Mutating a nanobody against a Stenotrophomonas fimbrial protein

The target is a fimbrial protein from Stenotrophomonas, possibly a single domain of it: MNTLLKKAALVAALATASLSAHAAEVDISVWADVDPTLSLMKADGTALDDSVKLSHDAATGLLIPWSVPVRIHSNDTDKDIEVRLGFDPTLQRDTGGGTPIPLAVSLNGQALTTTARTYDASAIFDGALPGRSIPMDLRIAQGNSTAIADAGKYNGIVRVVMLQAP

The starting nanobody, numbered sequentially along the chain: QVQLVESGGGLVQSGDSLRLSCTASGRSISKYLMGWYRQAPGKRRELVADISLVGGTYYADSVKGRFTISRDNTKDTVYLQMNSLKPEDTAVYYCNANRGPYKDYYWGKGTQVTVSS

Structure prediction before any mutation:
Amino acid sequence: MNTLLKKAALVAALATASLSAHAAEVDISVWADVDPTLSLMKADGTALDDSVKLSHDAATGLLIPWSVPVRIHSNDTDKDIEVRLGFDPTLQRDTGGGTPIPLAVSLNGQALTTTARTYDASAIFDGALPGRSIPMDLRIAQGNSTAIADAGKYNGIVRVVMLQAP
Amino acid sequence: QVQLVESGGGLVQSGDSLRLSCTASGRSISKYLMGWYRQAPGKRRELVADISLVGGTYYADSVKGRFTISRDNTKDTVYLQMNSLKPEDTAVYYCNANRGPYKDYYWGKGTQVTVSS
């Protein structure tokens, strides 16, 4: 009984105490279909970072959410925008082993999946900045509630695909 | 360099409302993703809601429709309005300031919320 309690407590303490600063790099790529009518920029007008480091949080046992305001730039603000992920994003441990960590991605508070989501032109293009949408949060977080058990460096790719609707 | 102080917790009945406040000192919160987390006894701390620098909000499914996060950057304060409280909302509630993964990440000391049935 005491040995099992001590082992369970030690495992829990090791899971929380042995977590070092973790680097999780997320590659965010944006695609414009057949012509460069669309782009995704940070709301301040600078290019979106192509490498994002997510930090691990010992209190939650999960990755810390990352969020940046972005704007869609369009050559035709009367057209709705369809947005999806190119594939389901996960983080993989560099040295192998461990369980892949799924990522959850949202834009303007709406979850993104490999199924396209439509952003209504009238809702996102308010005319305040010609050709540019309202600022919208691009948020990347851990996609499950499973505490990360295996320390190490993890990498993955988030690919966002945007198309003007017909 | 950012200190966060929560207030507004207490003991309430099921169905009641509470409003939590978190006031920051040391730096303006205007560039931070601000969040409320909670930790029930024997559980890990979980995200309840966060609010971005541009006012975008995220809510855990368990609180959607009942809780509202807001911020007032002129007072360096973030709020959590908690309506229709349930016993399962009983926890210590922590304020969090997050300026992206490469800069700053801070916790408050927490405020207890207890919801009796």

All structures and outcomes here come from computational prediction, and real binding may differ.

1. Q: The nanobody's Tyr105, in CDR3, hydrogen-bonds to the target's Asp57 and rests against both that residue and Ile64. What does mutating Tyr105 to Trp do?

A: The mutant is strongly disfavored by the calculation, and the starting sequence remains the working design. No reliable bound arrangement emerges. Tryptophan is still aromatic, but it is bulkier and lacks the hydroxyl, so it probably cannot reproduce tyrosine's fit against Asp57.

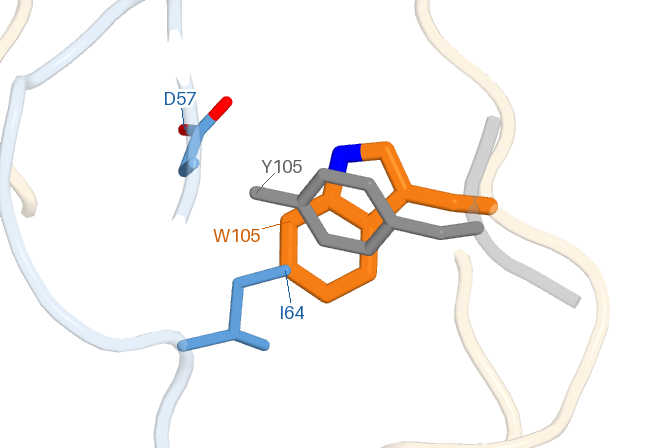
Tyr105 to Trp near Asp57 and Ile64, with the old side chain gray, the new one orange and target residues blue. Only one of the repeated predictions is pictured each time, with dashes for its possible hydrogen bonds; the description keeps to bonds found in a majority of the models.

2. Q: In CDR2, the nanobody's Tyr58 lies against the target's Arg139. What if Tyr58 to Arg is paired with Tyr105 to Lys, at the Asp57 and Ile64 contact?

A: The calculation heavily disfavors the pair and cannot place the nanobody with confidence. Arg58 might repel Arg139, while lysine, though opposite in charge to Asp57, offers Ile64 no ring. Either mutation could be responsible.

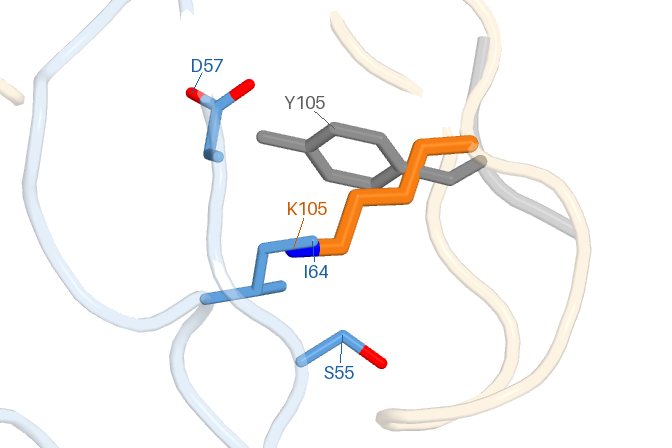
Tyr105 to Lys, overlaid on the earlier pose, with the target's Ser55, Asp57 and Ile64.

3. Q: Gly56 in CDR2 only grazes the target's Asp137. How does Gly56 to Glu fare?

A: It is disfavored, and the binding mode becomes uncertain. A long, negatively charged side chain beside an aspartate may bring both crowding and repulsion.

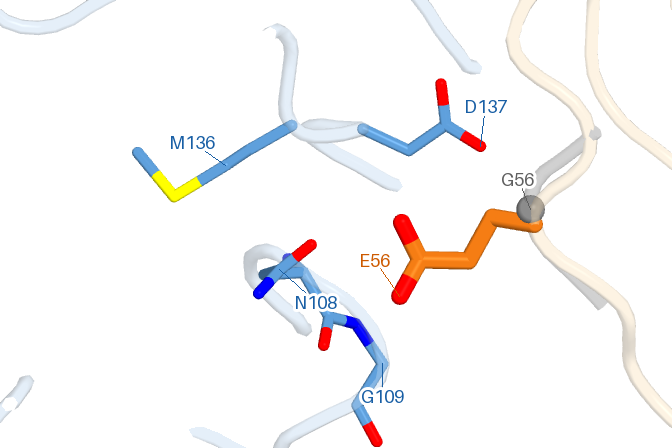
Gly56 to Glu beside the target's Asn108, Gly109, Met136 and Asp137.

4. Q: Asn98 in CDR3 forms a hydrogen bond with the backbone of the target's Pro65. What follows from Asn98 to Ser?

A: This mutant is strongly disfavored and has no dependable docked position. Serine can also donate a hydrogen bond, but it is shorter than asparagine and probably falls short of the target's backbone.

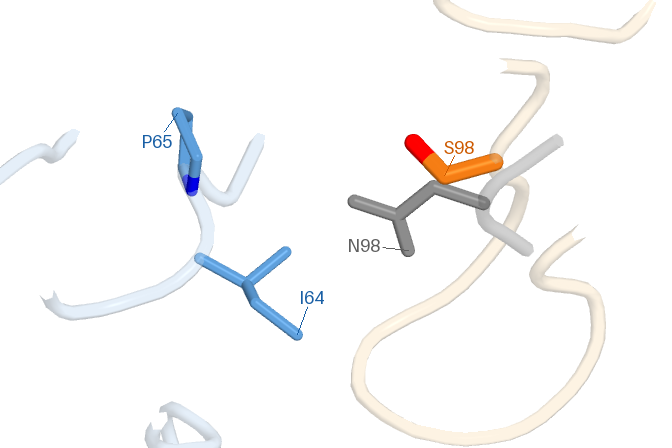
Asn98 to Ser, shown with the target's Ile64 and Pro65.

5. Q: What about Tyr58 to Asp, replacing the ring that lies against the target's Arg139?

A: The calculation disfavors it, leaving the complex poorly defined. A salt bridge might seem likely, but Arg139 already pairs with the nanobody's Asp50. A second carboxylate may add unwelcome charge there without making up for the lost packing.

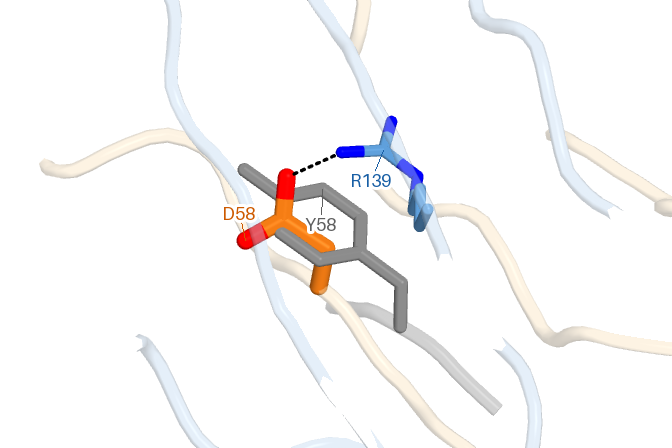
Tyr58 to Asp next to the target's Arg139.

6. Q: Asp50 in CDR2 makes a salt bridge with the target's Arg139. What is the effect of Asp50 to Tyr?

A: It is disfavored by a wide margin, and no convincing complex is predicted. Tyrosine can stack against arginine, but here it removes the complementary charge and adds a large ring where there may be little room.

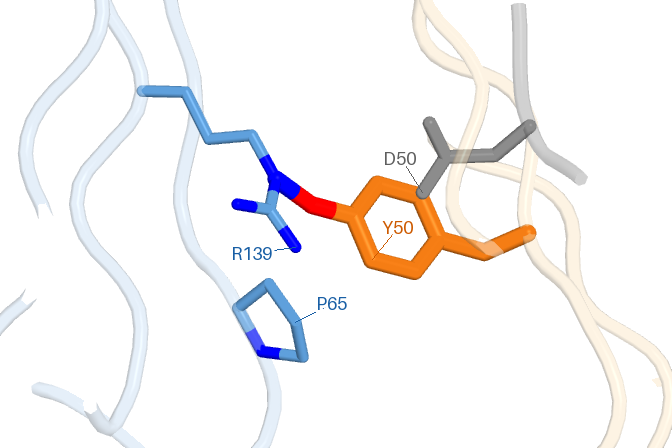
Asp50 to Tyr with the target's Pro65 and Arg139.

7. Q: Gly56 brushes the target's Asp137, and Tyr105 meets its Asp57 and Ile64. How do Gly56 to Gln and Tyr105 to Leu perform together?

A: Together they are strongly disfavored, with the nanobody's placement left in doubt. Leucine could suit Ile64, but its side chain cannot hydrogen-bond to Asp57. Glutamine avoids glutamate's charge yet may be too long for position 56. Their separate effects are unknown.

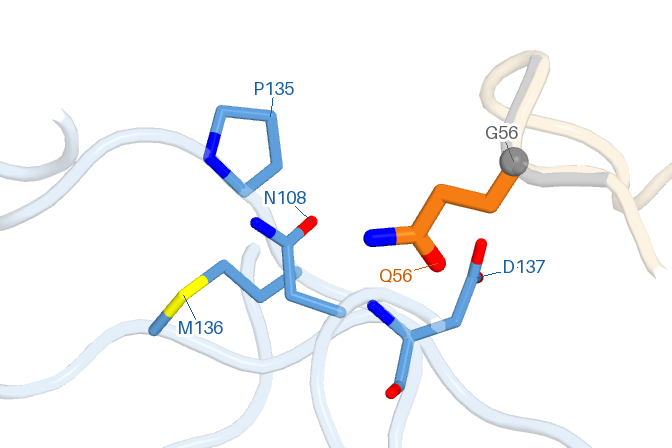
Gly56 to Gln, overlaid on the earlier pose, near the target's Asn108, Pro135, Met136 and Asp137.

8. Q: What happens with Tyr105 to Asp alone, at the contact with the target's Asp57 and Ile64?

A: The calculation again comes out strongly against the mutant and settles on no clear binding mode. Aspartate likely sets one negative charge against another at Asp57, and it is too short and polar to cover Ile64 as the ring does.

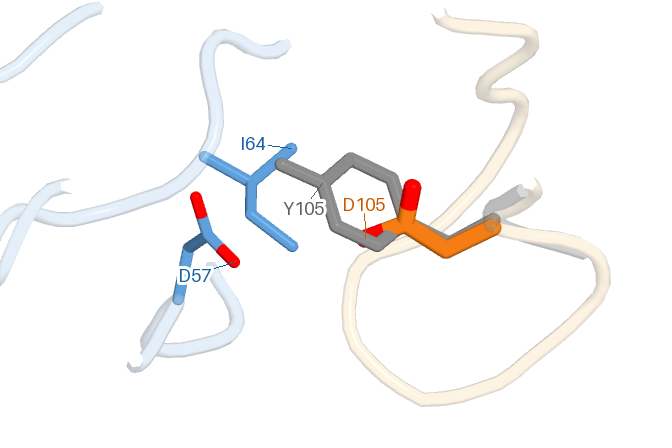
Tyr105 to Asp, overlaid on the earlier pose, with the target's Asp57 and Ile64.

9. Q: Leu33 in CDR1 lightly touches the target's Pro65 and Ser67, while Val54 in CDR2 sits against its Pro69 and Pro135. What comes of Leu33 to Arg with Val54 to Ile?

A: The combination is heavily disfavored and yields no trustworthy complex. Both side chains grow, so crowding is plausible, and arginine also brings a positive charge toward the target's Arg139. Neither mutation can be singled out.

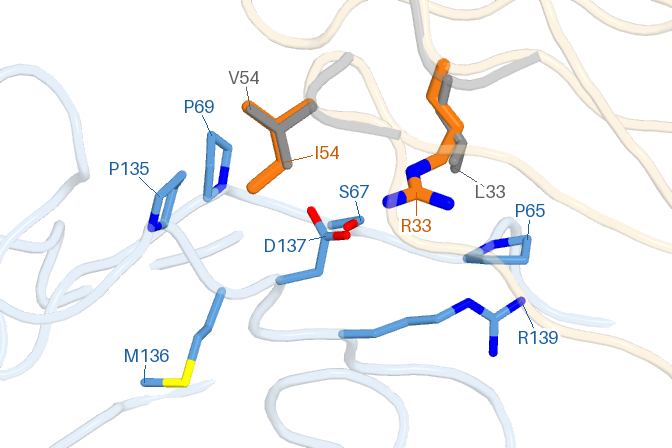
Leu33 to Arg and Val54 to Ile, overlaid on the earlier pose, with target residues including Pro65, Ser67, Pro69, Pro135 and Arg139.

10. Q: Gly56 has only its glancing contact with the target's Asp137. What does Gly56 to Ser do?

A: It is strongly favored by the calculation, and this mutant becomes the working design. Ser56 packs against Asp137, as do the nanobody's Ser52 and Val54 now. In exchange, Ser52 loses its hydrogen bond to Asp137, Val54 leaves the target's Pro69, and the nanobody's Pro101 eases away from the target's Trp66. A small, neutral side chain seems to let CDR2 settle around Asp137, where the longer glutamate and glutamine may not fit.

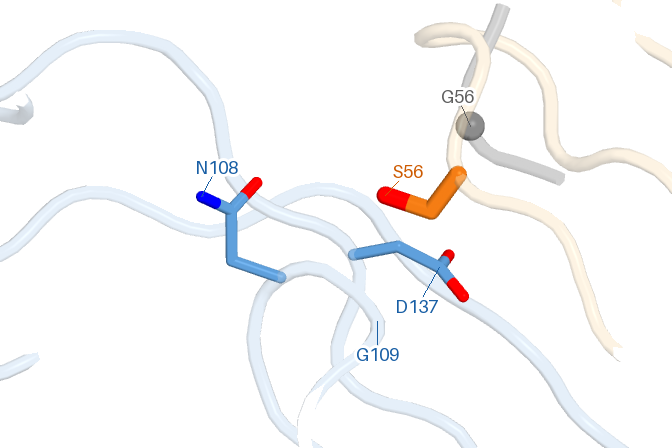
Gly56 to Ser beside the target's Asn108, Gly109 and Asp137.

11. Q: In CDR2, Leu53 rests on the target's Pro69 and Tyr58 on its Arg139. How does the working design respond to Leu53 to Glu plus Tyr58 to Asn?

A: The calculation favors the pair, and both mutations join Ser56 in the working design. Glu53 still contacts Pro69 and Asn58 still contacts Arg139, so the contacts do not explain the gain, and neither mutation can take sole credit. Position 58 evidently can do without a ring in this setting. Asparagine's neutrality may be what sets it apart from the aspartate and arginine tried earlier.

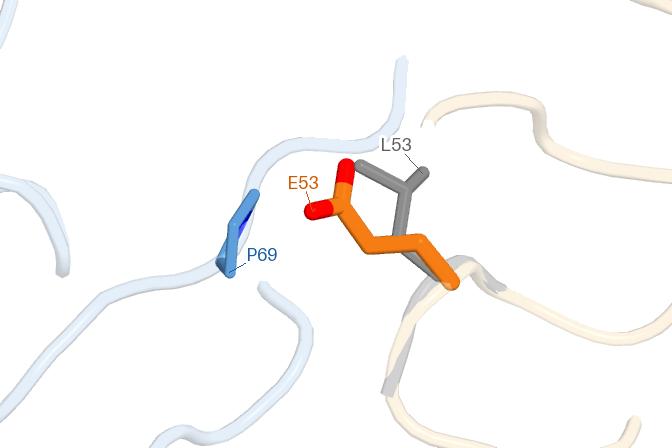
Leu53 to Glu against the target's Pro69.

12. Q: In the working design, Leu33 packs against the target's Ser67, and Pro101 in CDR3 against its Ser55. What if Leu33 to Val is combined with Pro101 to Ser?

A: The mutant is strongly disfavored, and its position on the target is unresolved. The shorter valine may not reach Ser67, and losing proline may loosen CDR3. One or both could account for the result.

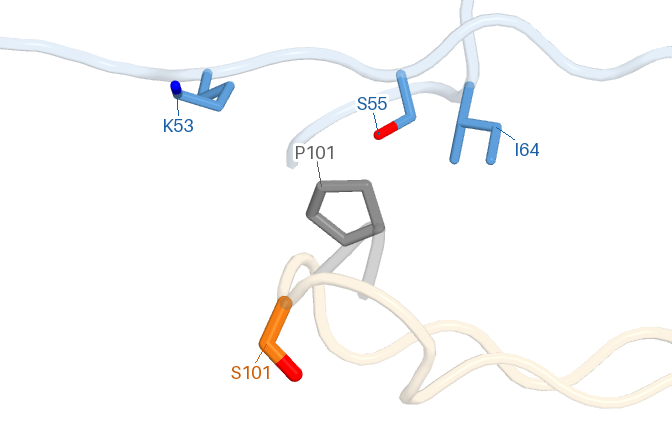
Pro101 to Ser, overlaid on the earlier pose, with the target's Lys53, Ser55 and Ile64.

13. Q: Ser52 now lies against the target's Asp137, and Tyr105 keeps its contacts with Asp57 and Ile64. What is the outcome of Ser52 to Thr with Tyr105 to Val?

A: These mutations are sharply disfavored, and no well-defined complex forms in the prediction. Valine lacks both the reach and the hydroxyl of tyrosine, and every mutant replacing Tyr105 so far has lost ground. Threonine's extra methyl group could also crowd Asp137, but its effect is not isolated.

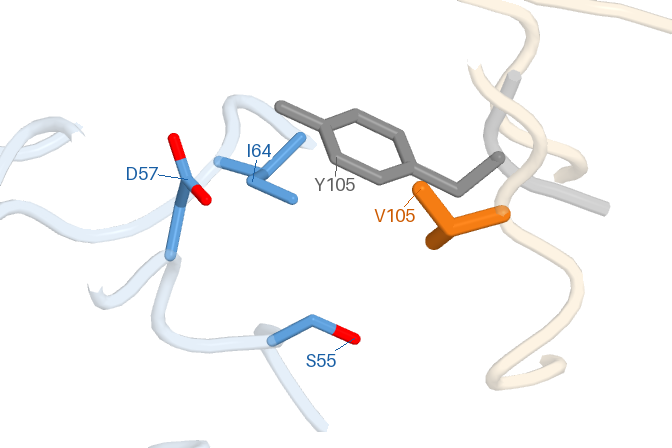
Tyr105 to Val with the target's Ser55, Asp57 and Ile64.

14. Q: Tyr102 in CDR3 makes no consistent contact with the target. What does Tyr102 to Asp bring?

A: The mutation is favored by the calculation and is carried into the working design. Asp102 has no consistent target contact either, so direct contacts offer no explanation. An indirect effect on the loop's shape or charge is possible.

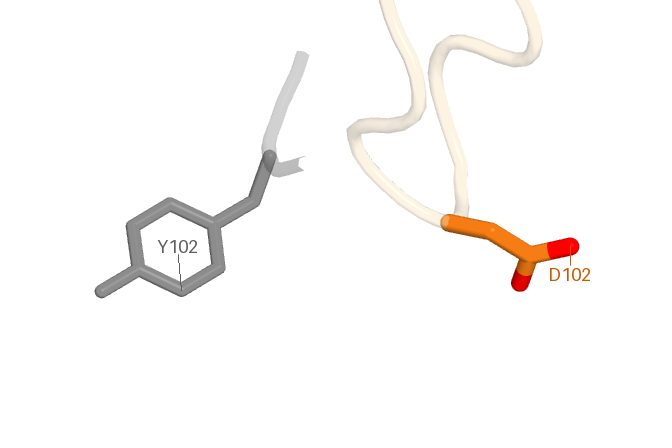
Tyr102 to Asp, with the old binder overlaid on the new pose and no target residue near enough to draw.

15. Q: At this point Pro101 only just reaches the target's Trp66. How does Pro101 to Leu turn out?

A: The calculation strongly disfavors it, so proline stays. Leu101 finds no stable contact, and the interface shifts elsewhere. Leu33 trades the target's Ser67 for Pro65, Val54 picks up Pro69, and Ser56 picks up Asp137, a contact that had faded in the working design. The framework's Arg44 loses the target's Thr60 and Gly61. Since the mutant containing Ser101 also fared poorly, proline may matter more for shaping CDR3 than for what it touches.

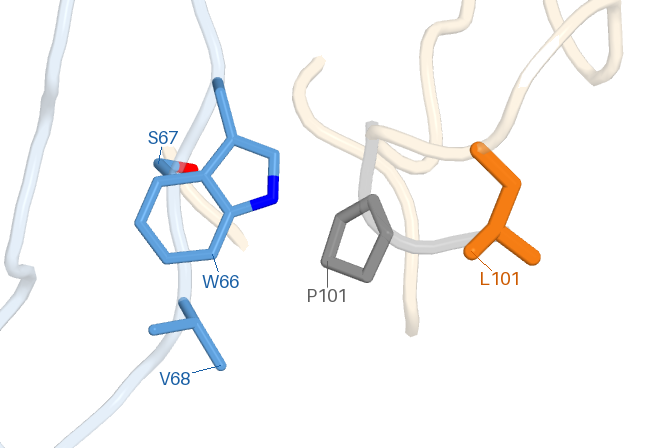
Pro101 to Leu near the target's Trp66, Ser67 and Val68.

The best design overall carries Leu53 to Glu, Gly56 to Ser, Tyr58 to Asn and Tyr102 to Asp. It is strongly favored over the start, and its interface is predicted with confidence.

Its sequence is: QVQLVESGGGLVQSGDSLRLSCTASGRSISKYLMGWYRQAPGKRRELVADISEVGSTNYADSVKGRFTISRDNTKDTVYLQMNSLKPEDTAVYYCNANRGPDKDYYWGKGTQVTVSS

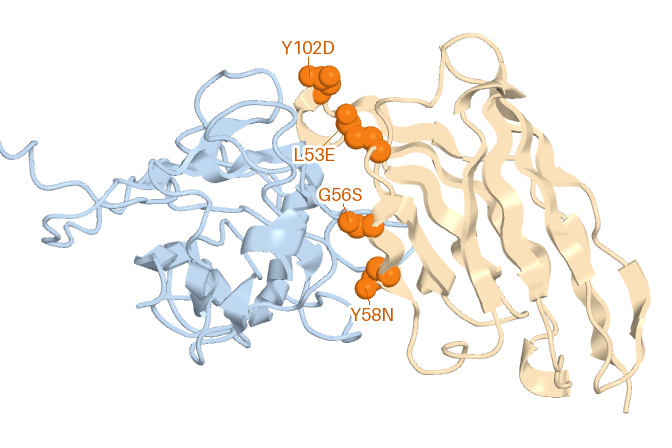
The final complex, with the target pale blue, the nanobody pale orange and side chains that differ from the start as orange spheres.

So what does this target want from a binder? Along the target's loop from Asp57 to Pro65, the predictions favor Tyr105, whose ring and hydroxyl serve Ile64 and Asp57, and Asn98, an amide long enough to reach the backbone of Pro65. The nanobody's framework also engages this loop, although it was never mutated: Tyr37 touches Thr60, Arg44 touches Thr60 and Gly61 as well as Ala147, and Arg45 makes a backbone hydrogen bond with Ala59.

Around the target's Pro135 to Arg139, the predictions favor an acidic Asp50 opposite Arg139, with neutral Asn58 alongside, and compact side chains near Asp137: Ser52, Val54 and Ser56. Glu53 rests on the target's Pro69 and Leu33 on its Ser67. In CDR3, rigid Pro101 and acidic Asp102 are preferred despite little direct contact.

The calculations argue against replacing Tyr105, Asp50 or Pro101, shortening Asn98, putting a long side chain at position 56, or placing a charge at position 58. The evidence is thinner for positions 33, 52, 53 and 54, which were only ever changed together with another residue.